Engineer: The site on this DUF4440 domain-containing protein from Rhodobacterales mixes small and hydrophobic helical side chains with acidic and basic ones. A binder has to cover the nonpolar surface without stranding those charges.

The target is MTTEDTLWATEELFWTQGADSARAMTAKGAVFVFPYPVGILQGDRIWREDLVAQRWRSVEFSERCDSRERNIAVLAYRASALREGEPGYEAYCTSSYLNDDGTWLRIMHQQTPLTGSHPS

The starting minibinder is DEERRRRVERFLLQARVLMRAVRRRVRKNPGDPAELAAARRIKERFLERYGDRFPDPAARRRFLEILA

The predicted pose of the binder on its target:
């Protein structure tokens, strides 16, 4: 099981498993950048009001890129996410990770929706 | 077949990654009721969603051992 496999599995869990799971794999001071009007959230504010708890039934990642330097890793990808009764959501995304004593914790996440696509 | 085997390995990988993270949080916050409750919710939800998705008993047993 490679570091890349671990990071991409962590990213898929972020989309499909809700806020408790996402929080468990996210650093305390992390910064998330969501599309307007949600905007920029940091730390405990990320977990407020189920903004991350909006669970996608499935997600597929394409156009994957990863960059890793020492204890920092960046994933970039195109997400295609589905949930019951709605059109799919398409976005270009990034997540940055810091390795803290053998555990990769997300320190930044950002979504840029493709035209006409909305997370909620 | 090949596609089914890949899906099983994908779920097992996700379970291992998730439980490693969950166990770390509990370990770093000993005795914290909120962290213990969150850990239980995570395990229950993951099991509920994926517990019946395994095509053979050996794969299901590996999955349950990871969540234990």
């Amino acid at each position: 099981m490679t570091t890349e496999d671990t990071l991409w599995a962590t990213e898929e869990l972020f989309w499909t498993q809700g806020a408790d799971s996402a929080r468990a794999m996210t650093a305390k001071g992390a910064v998330f950048v969501f599309p307007y009007p949600v905007g920029i959230l940091q730390g405990d504010r990320i977990w407020r009001e189920d903004l991350v708890a909006q669970r996608w039934r499935s997600v597929e990642f394409s156009e994957r890129c990863d960059s890793r330097e020492r204890n920092i890793a960046v994933l970039a990808y195109r997400a295609s996410a589905l949930r019951e009764g709605e059109p799919g959501y398409e976005a270009y995304c990034t997540s940055s990770y810091l390795n803290d004593d053998g555990t990769w914790l997300r320190i930044m996440h950002q979504q840029t929706p493709l035209t006409g696509s909305h997370p909620s | 077949d090949e596609e089914r085997r890949r899906r099983v390995e994908r779920f097992l990988l996700q379970a291992r990654v998730l439980m490693r993270a969950v166990r770390r949080r509990v370990r770093k916050n000993p005795g914290d009721p909120a962290e213990l409750a969150a850990a239980r919710r995570i395990k229950e939800r993951f099991l509920e969603r994926y517990g019946d998705r395994f095509p053979d008993p050996a794969a299901r047993r590996r999955f349950l051992e990871i969540l234990a």

Analyst: Every structure and outcome here is a model prediction, so experiments might show something different. Each variant is compared with the incumbent, the best design so far. Substitutions are always in the binder.

Engineer: In binder helix 1, Q14 hydrogen-bonds to target E12 and touches target L13. In helix 2, R45 lies against the target's like-charged R55. Judge the Q14Y, R45N variant: does binding drop?

Analyst: No, predicted binding holds steady, and the incumbent stays. Y14 keeps those contacts and adds target A9, while N45 only grazes R55. Binder Y50 loses its hydrogen bond to target Q17, so gains and losses may cancel.

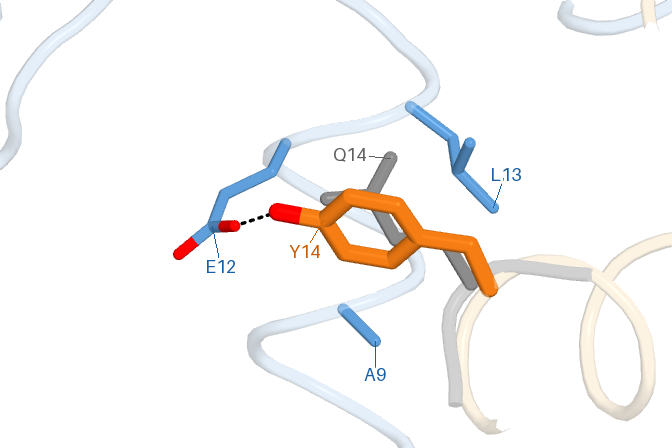
Q14Y is shown beside target A9, E12 and L13, with the old side chain gray, the new one orange and target residues blue. In every panel, a dashed line is a polar contact in that particular model; the discussion ignores those that don't recur across predictions.

Engineer: Binder R25, in helix 1, rests on target A24 near R23. Binder I42, in helix 2, sits against target D20 and S21. Would R25F with I42L be preferred over the incumbent?

Analyst: No, the incumbent is predicted to bind far better. The variant cannot be placed reliably on the target, so there are no contacts to explain the loss.

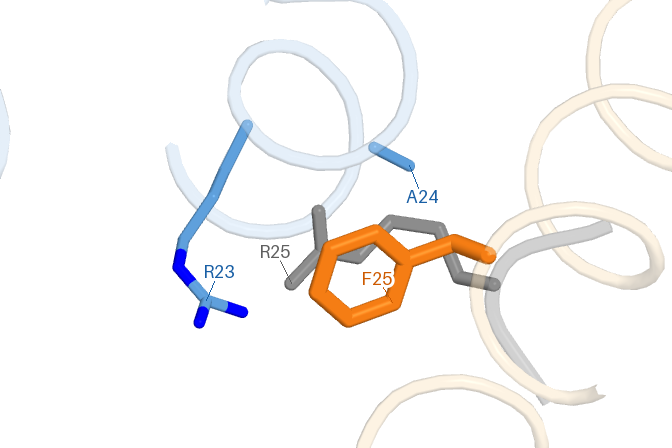
R25F is shown near target R23 and A24, with the variant laid onto the earlier design's pose.

Engineer: Binder R20, in helix 1, brushes target G102 and T103, while E44 in helix 2 has no lasting contact. What would you expect from R20A with E44R?

Analyst: Expect roughly unchanged binding, so neither is kept. Neither new residue engages the target, suggesting that these positions contribute little in this design.

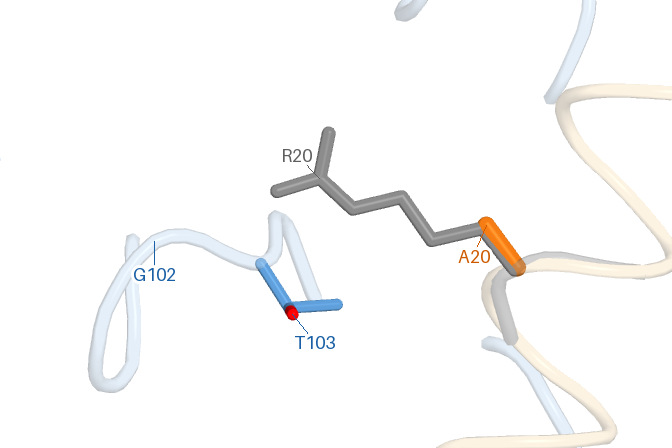
R20A is shown with target G102 and T103.

Engineer: Binder L18, in helix 1, touches target S21, and binder I42 touches D20 and S21. After L18I and I42P, does binding go down?

Analyst: Yes, predicted binding falls sharply. I18 shifts to target L13, P42 keeps both neighbours, and binder Q14 loses its hydrogen bond to target E12. Proline lacks a backbone NH and may distort helix 2, though L18I could share the blame.

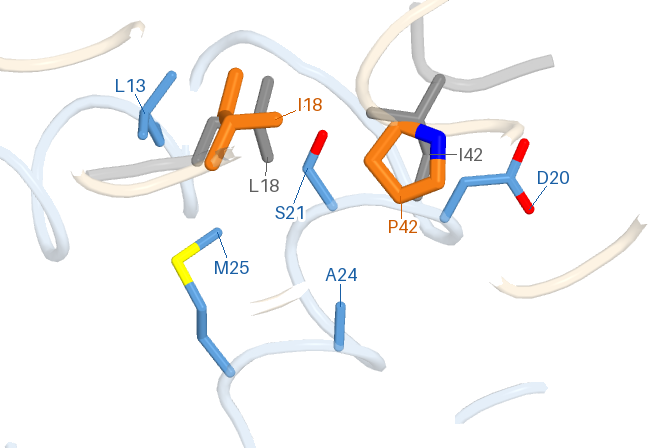
I42P and L18I are shown with target L13, D20, S21, A24 and M25.

Engineer: Binder A38, in helix 2, just reaches target D20, and binder R45 lies against target R55. Judge A38D with R45L: does binding drop?

Analyst: Yes, it drops steeply in the prediction. D38 puts a negative charge beside D20, so repulsion is a plausible cause. L45 only skims target Q17, G18 and S21, apparently offering little in return.

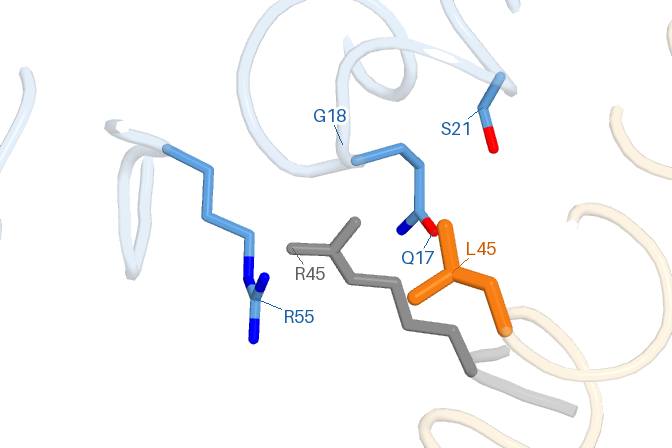
R45L is shown with target Q17, G18, S21 and R55.

Engineer: Binder Q14 still hydrogen-bonds to target E12, and binder R45 still adjoins target R55. Would Q14Y with R45S be preferred over the incumbent?

Analyst: Yes, it is predicted to bind better and becomes the incumbent. Y14 lies across target A9, E12 and L13, keeping the hydrogen bond, while S45 lightly touches target Q17. Binder R10 loses its salt bridge to E12, and binder Y50 its bond to Q17. Only position 45 differs from the Q14Y, R45N variant, so serine is favored over asparagine alongside Y14, perhaps because it fits more easily.

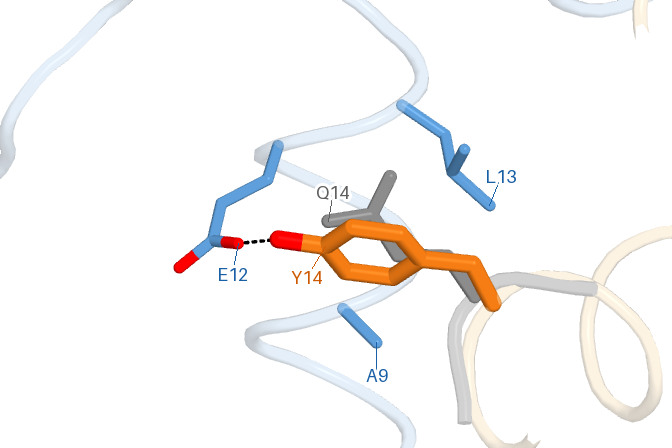
Q14Y is shown with target A9, E12 and L13.

Engineer: Binder Y14 now covers target A9, E12 and L13, while K28 in helix 1 grazes target D100. What would you expect from Y14R with K28Q?

Analyst: Expect weaker binding, likely. R14 forms a salt bridge with E12 and still touches A9 and L13, while Q28 has no steady partner. The charge pair may not replace a ring's packing, although K28Q could also matter.

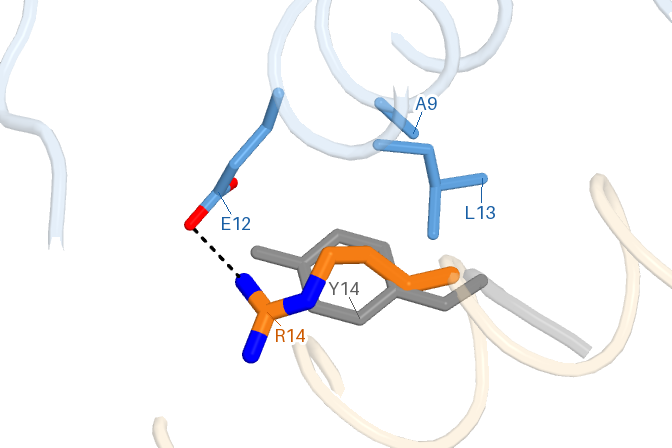
Y14R is shown with target A9, E12 and L13.

Engineer: The binder's own L13, in helix 1, contacts target M1, D5 and A9, and its Y14 hydrogen-bonds to target E12. After L13E and Y14R, does binding go down?

Analyst: Yes, modelled binding goes down. R14 again pairs with E12, but E13 disengages. A carboxylate probably suits that partly nonpolar patch poorly, especially near acidic D5.

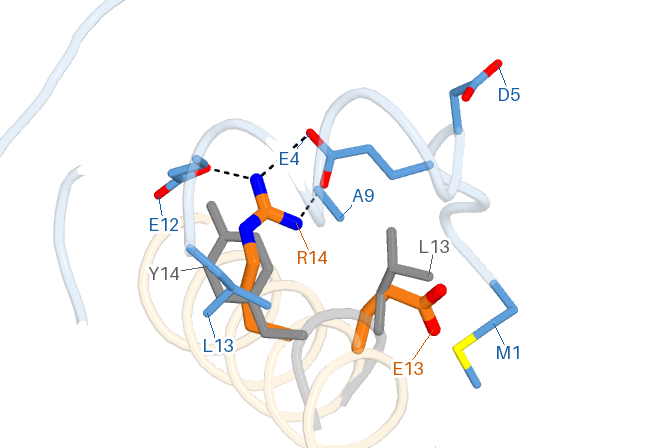
Y14R and L13E are shown with target M1, E4, D5, A9, E12 and L13.

Engineer: Binder R24, in helix 1, forms a salt bridge with target D100 and leans on T103 and L105. Binder R25 rests on target A24. Judge R24K with R25F: does binding drop?

Analyst: Yes, the predicted drop is large. K24 keeps the salt bridge and bonds to D100's backbone, but F25 finds no stable contact. Binder L18 loses target S21 and M25, and binder A21 loses target A24, so looser helix packing may be responsible.

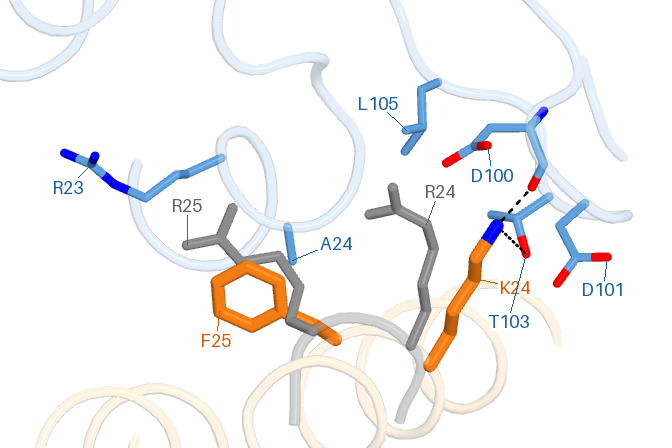
R24K and R25F are shown with target R23, A24, D100, T103 and L105.

Engineer: Binder L18 sits on target S21 and M25, and binder I42 on target D20 and S21. Would L18Q with I42H be preferred?

Analyst: No, the incumbent's computed binding is far better. The variant docks differently, with Q18 against target P37 and H42 against target Y36. Making both hydrophobic residues more polar may undermine the original arrangement.

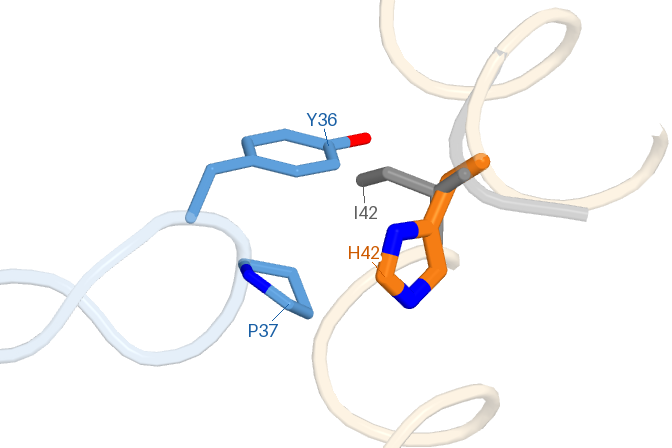
I42H is shown with target Y36 and P37, with the old binder laid onto the new pose.

Engineer: In this incumbent, R20 hydrogen-bonds to the backbone of target G102, and I42 meets target D20 and S21. What would you expect from R20W with I42L?

Analyst: Expect much weaker binding, with no dependable bound structure. Both I42L variants behave this way, which casts suspicion on leucine's different branching, but neither isolates it.

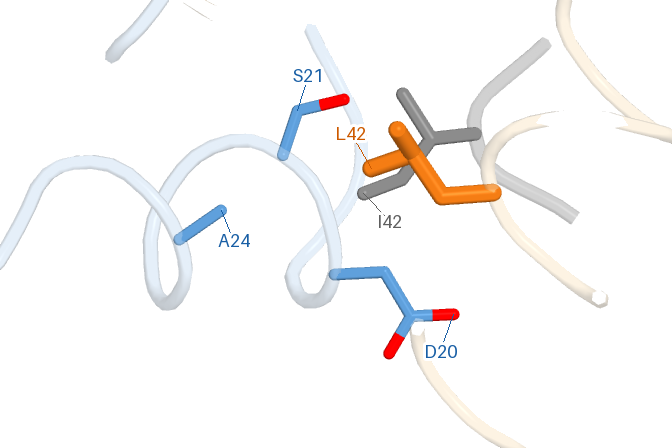
I42L is shown with target D20, S21 and A24.

Engineer: Binder V17, in helix 1, touches target T6, T10 and L13, and F46 in helix 2 lies on target Q17. After V17I and F46M, does binding go down?

Analyst: No, predicted binding goes up, and this variant becomes the incumbent. I17 contacts target T6, A9 and L13, while M46 only brushes Q17. Binder L18 gains target L13, though binder L13 loses target D5 and binder R24 loses target L105. Isoleucine's extra carbon may fill the space between the helices better, but F46M could contribute too.

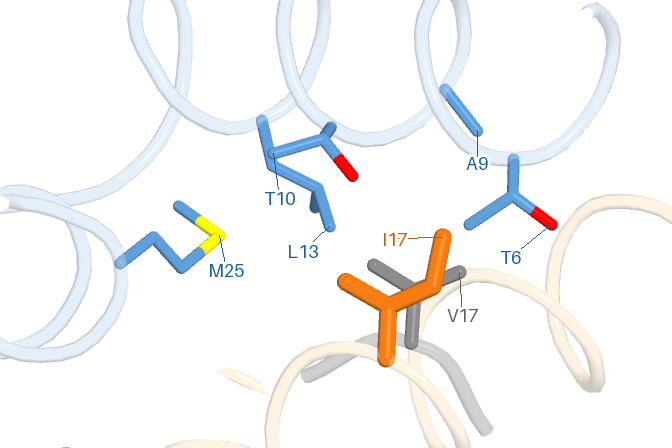
V17I is shown with target T6, A9, T10, L13 and M25.

Engineer: Binder R20 now rests against target G102 and T103, and binder I42 remains on target D20 and S21. Judge R20H with I42Y: does binding drop?

Analyst: Yes, it drops heavily in the model, and no trustworthy placement emerges. Tyrosine may be too bulky there, but without contacts that is conjecture.

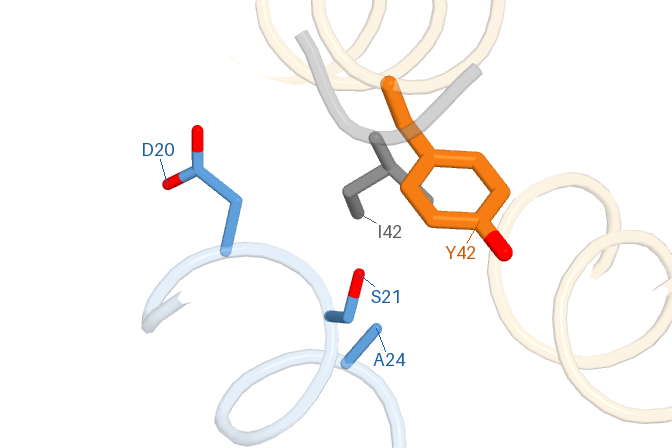
I42Y is shown with target D20, S21 and A24.

Engineer: Binder R24 pairs with target D100 and touches T103, while binder A38 now sits against target D20. Would R24K with A38L be preferred?

Analyst: No, the incumbent is predicted to bind much better. K24 hydrogen-bonds to that target loop, the D100 salt bridge passes to binder K28, and L38 touches D20. Binder A21 loses target A24 and M25. Either leucine's bulk or lysine's shorter reach could be shifting the binder.

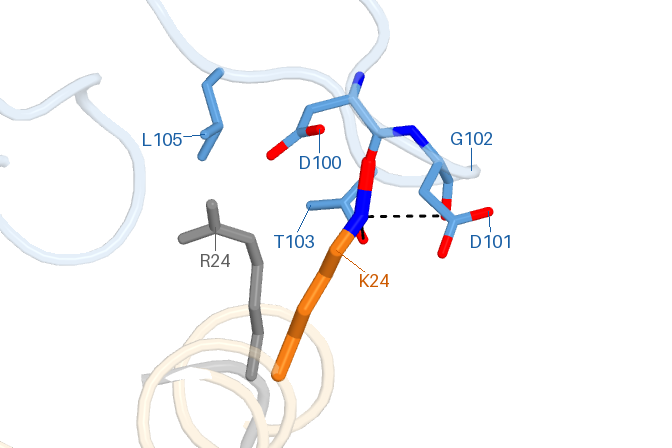
R24K is shown with target D100, D101, G102, T103 and L105.

Engineer: Binder L13 contacts target M1 and A9, and binder R20 contacts target G102 and T103. What would you expect from L13H with R20T?

Analyst: Expect far weaker binding. H13 only skims target D5, T6 and A9, and T20 loses the loop. Since R20A is tolerated in the starting design, losing leucine's nonpolar packing seems the likelier cause.

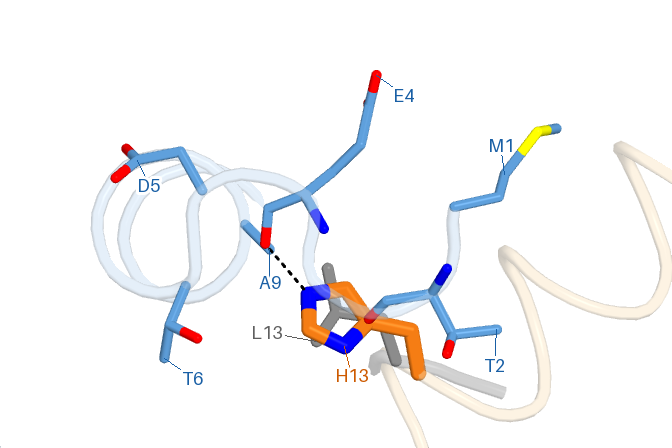
L13H is shown with target M1, D5, T6 and A9.

Engineer: Binder L13 lies on target M1 and A9, and binder I17 on target T6, A9 and L13. After L13I and I17V, does binding go down?

Analyst: Yes, computed binding declines. I13 touches target M1 and T6, while V17 moves to target M25. Binder Y14 loses target A9 and its hydrogen bond to E12, suggesting that helix 1 slips out of position.

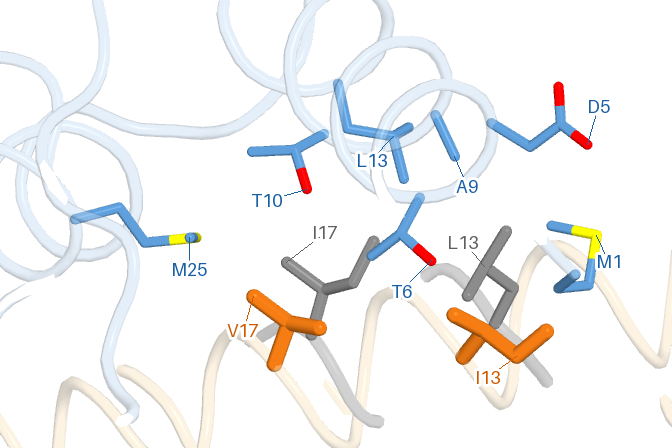
I17V and L13I are shown with target M1, T6, A9, L13 and M25.

Engineer: In helix 2, binder R41 forms a salt bridge with target D20, and binder Y50 lightly touches target L13, T16 and Q17. Judge R41K with Y50H: does binding drop?

Analyst: Yes, predicted binding drops a long way. K41 keeps the salt bridge, and H50 has no persistent contact. Those small changes do not explain so large a loss.

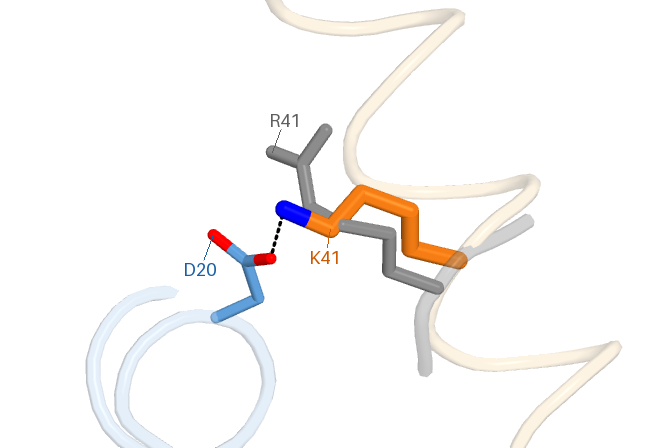
R41K is shown with target D20.

Engineer: Binder I42 meets target D20 and S21, and R49 in helix 2 hydrogen-bonds to the backbone of target R57. Would I42A with R49I be preferred?

Analyst: No, neither design is predicted to bind better, so the incumbent stays. A42 retains both contacts, and I49 settles against target Q17. Binder I17 gains target M25, while binder L18 loses target L13. Position 42 may tolerate shrinking, or I49 may compensate.

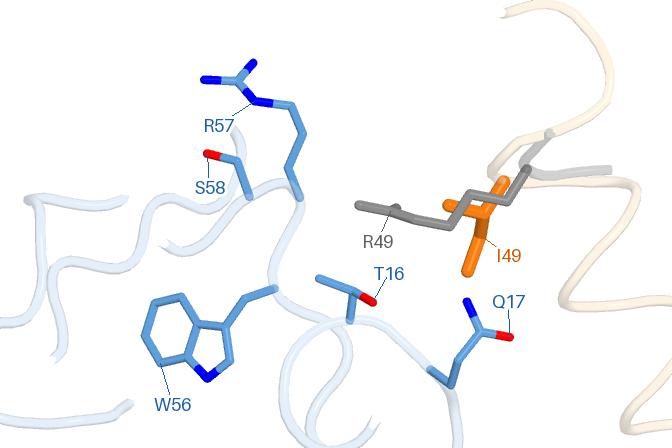
R49I is shown with target T16, Q17, W56, R57 and S58.

Engineer: Which design is best overall?

Analyst: The one carrying Q14Y, V17I, R45S and F46M. It is predicted to bind better than the start, with a confidently modelled interface in which S45 hydrogen-bonds to target Q17.

Its sequence is DEERRRRVERFLLYARILMRAVRRRVRKNPGDPAELAAARRIKESMLERYGDRFPDPAARRRFLEILA

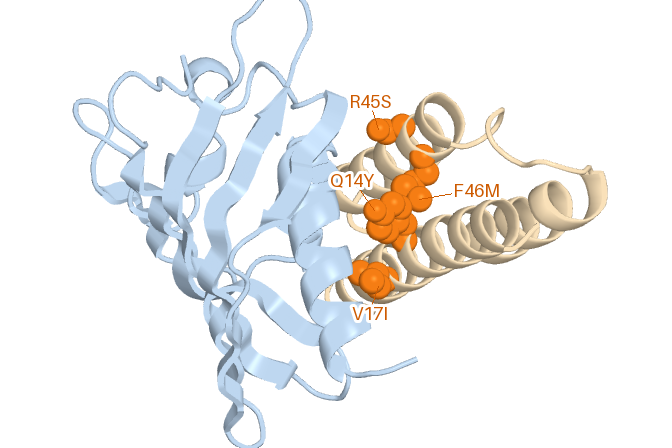
The whole final complex is shown with the target pale blue, the binder pale orange and side chains that differ from the start as orange spheres.

Engineer: What does this target want from a binder?

Analyst: The predictions favor a largely nonpolar face on helix 1, with leucine at 13 and 18, isoleucine at 17 and alanine at 21, covering target M1, T6, A9, L13, S21, A24 and M25. Tyrosine at 14 combines packing with a hydrogen bond to target E12. Around that face, they favor arginines at 24 and 41 for target D100 and D20. On helix 2, they favor alanine at 38, isoleucine or possibly alanine at 42, and serine at 45. Binder R49's backbone hydrogen bond appears replaceable.

The predictions disfavor variants with polar residues at 13 or 18, arginine at 14, phenylalanine at 25, acid or bulk at 38, and leucine, proline or aromatic rings at 42. Variants with lysine at 24 or 41 also fare badly, even when the salt bridge survives. Because the substitutions come in pairs, most of these preferences are inferences, but together they suggest preserving the close fit of the helices ahead of adding polar contacts.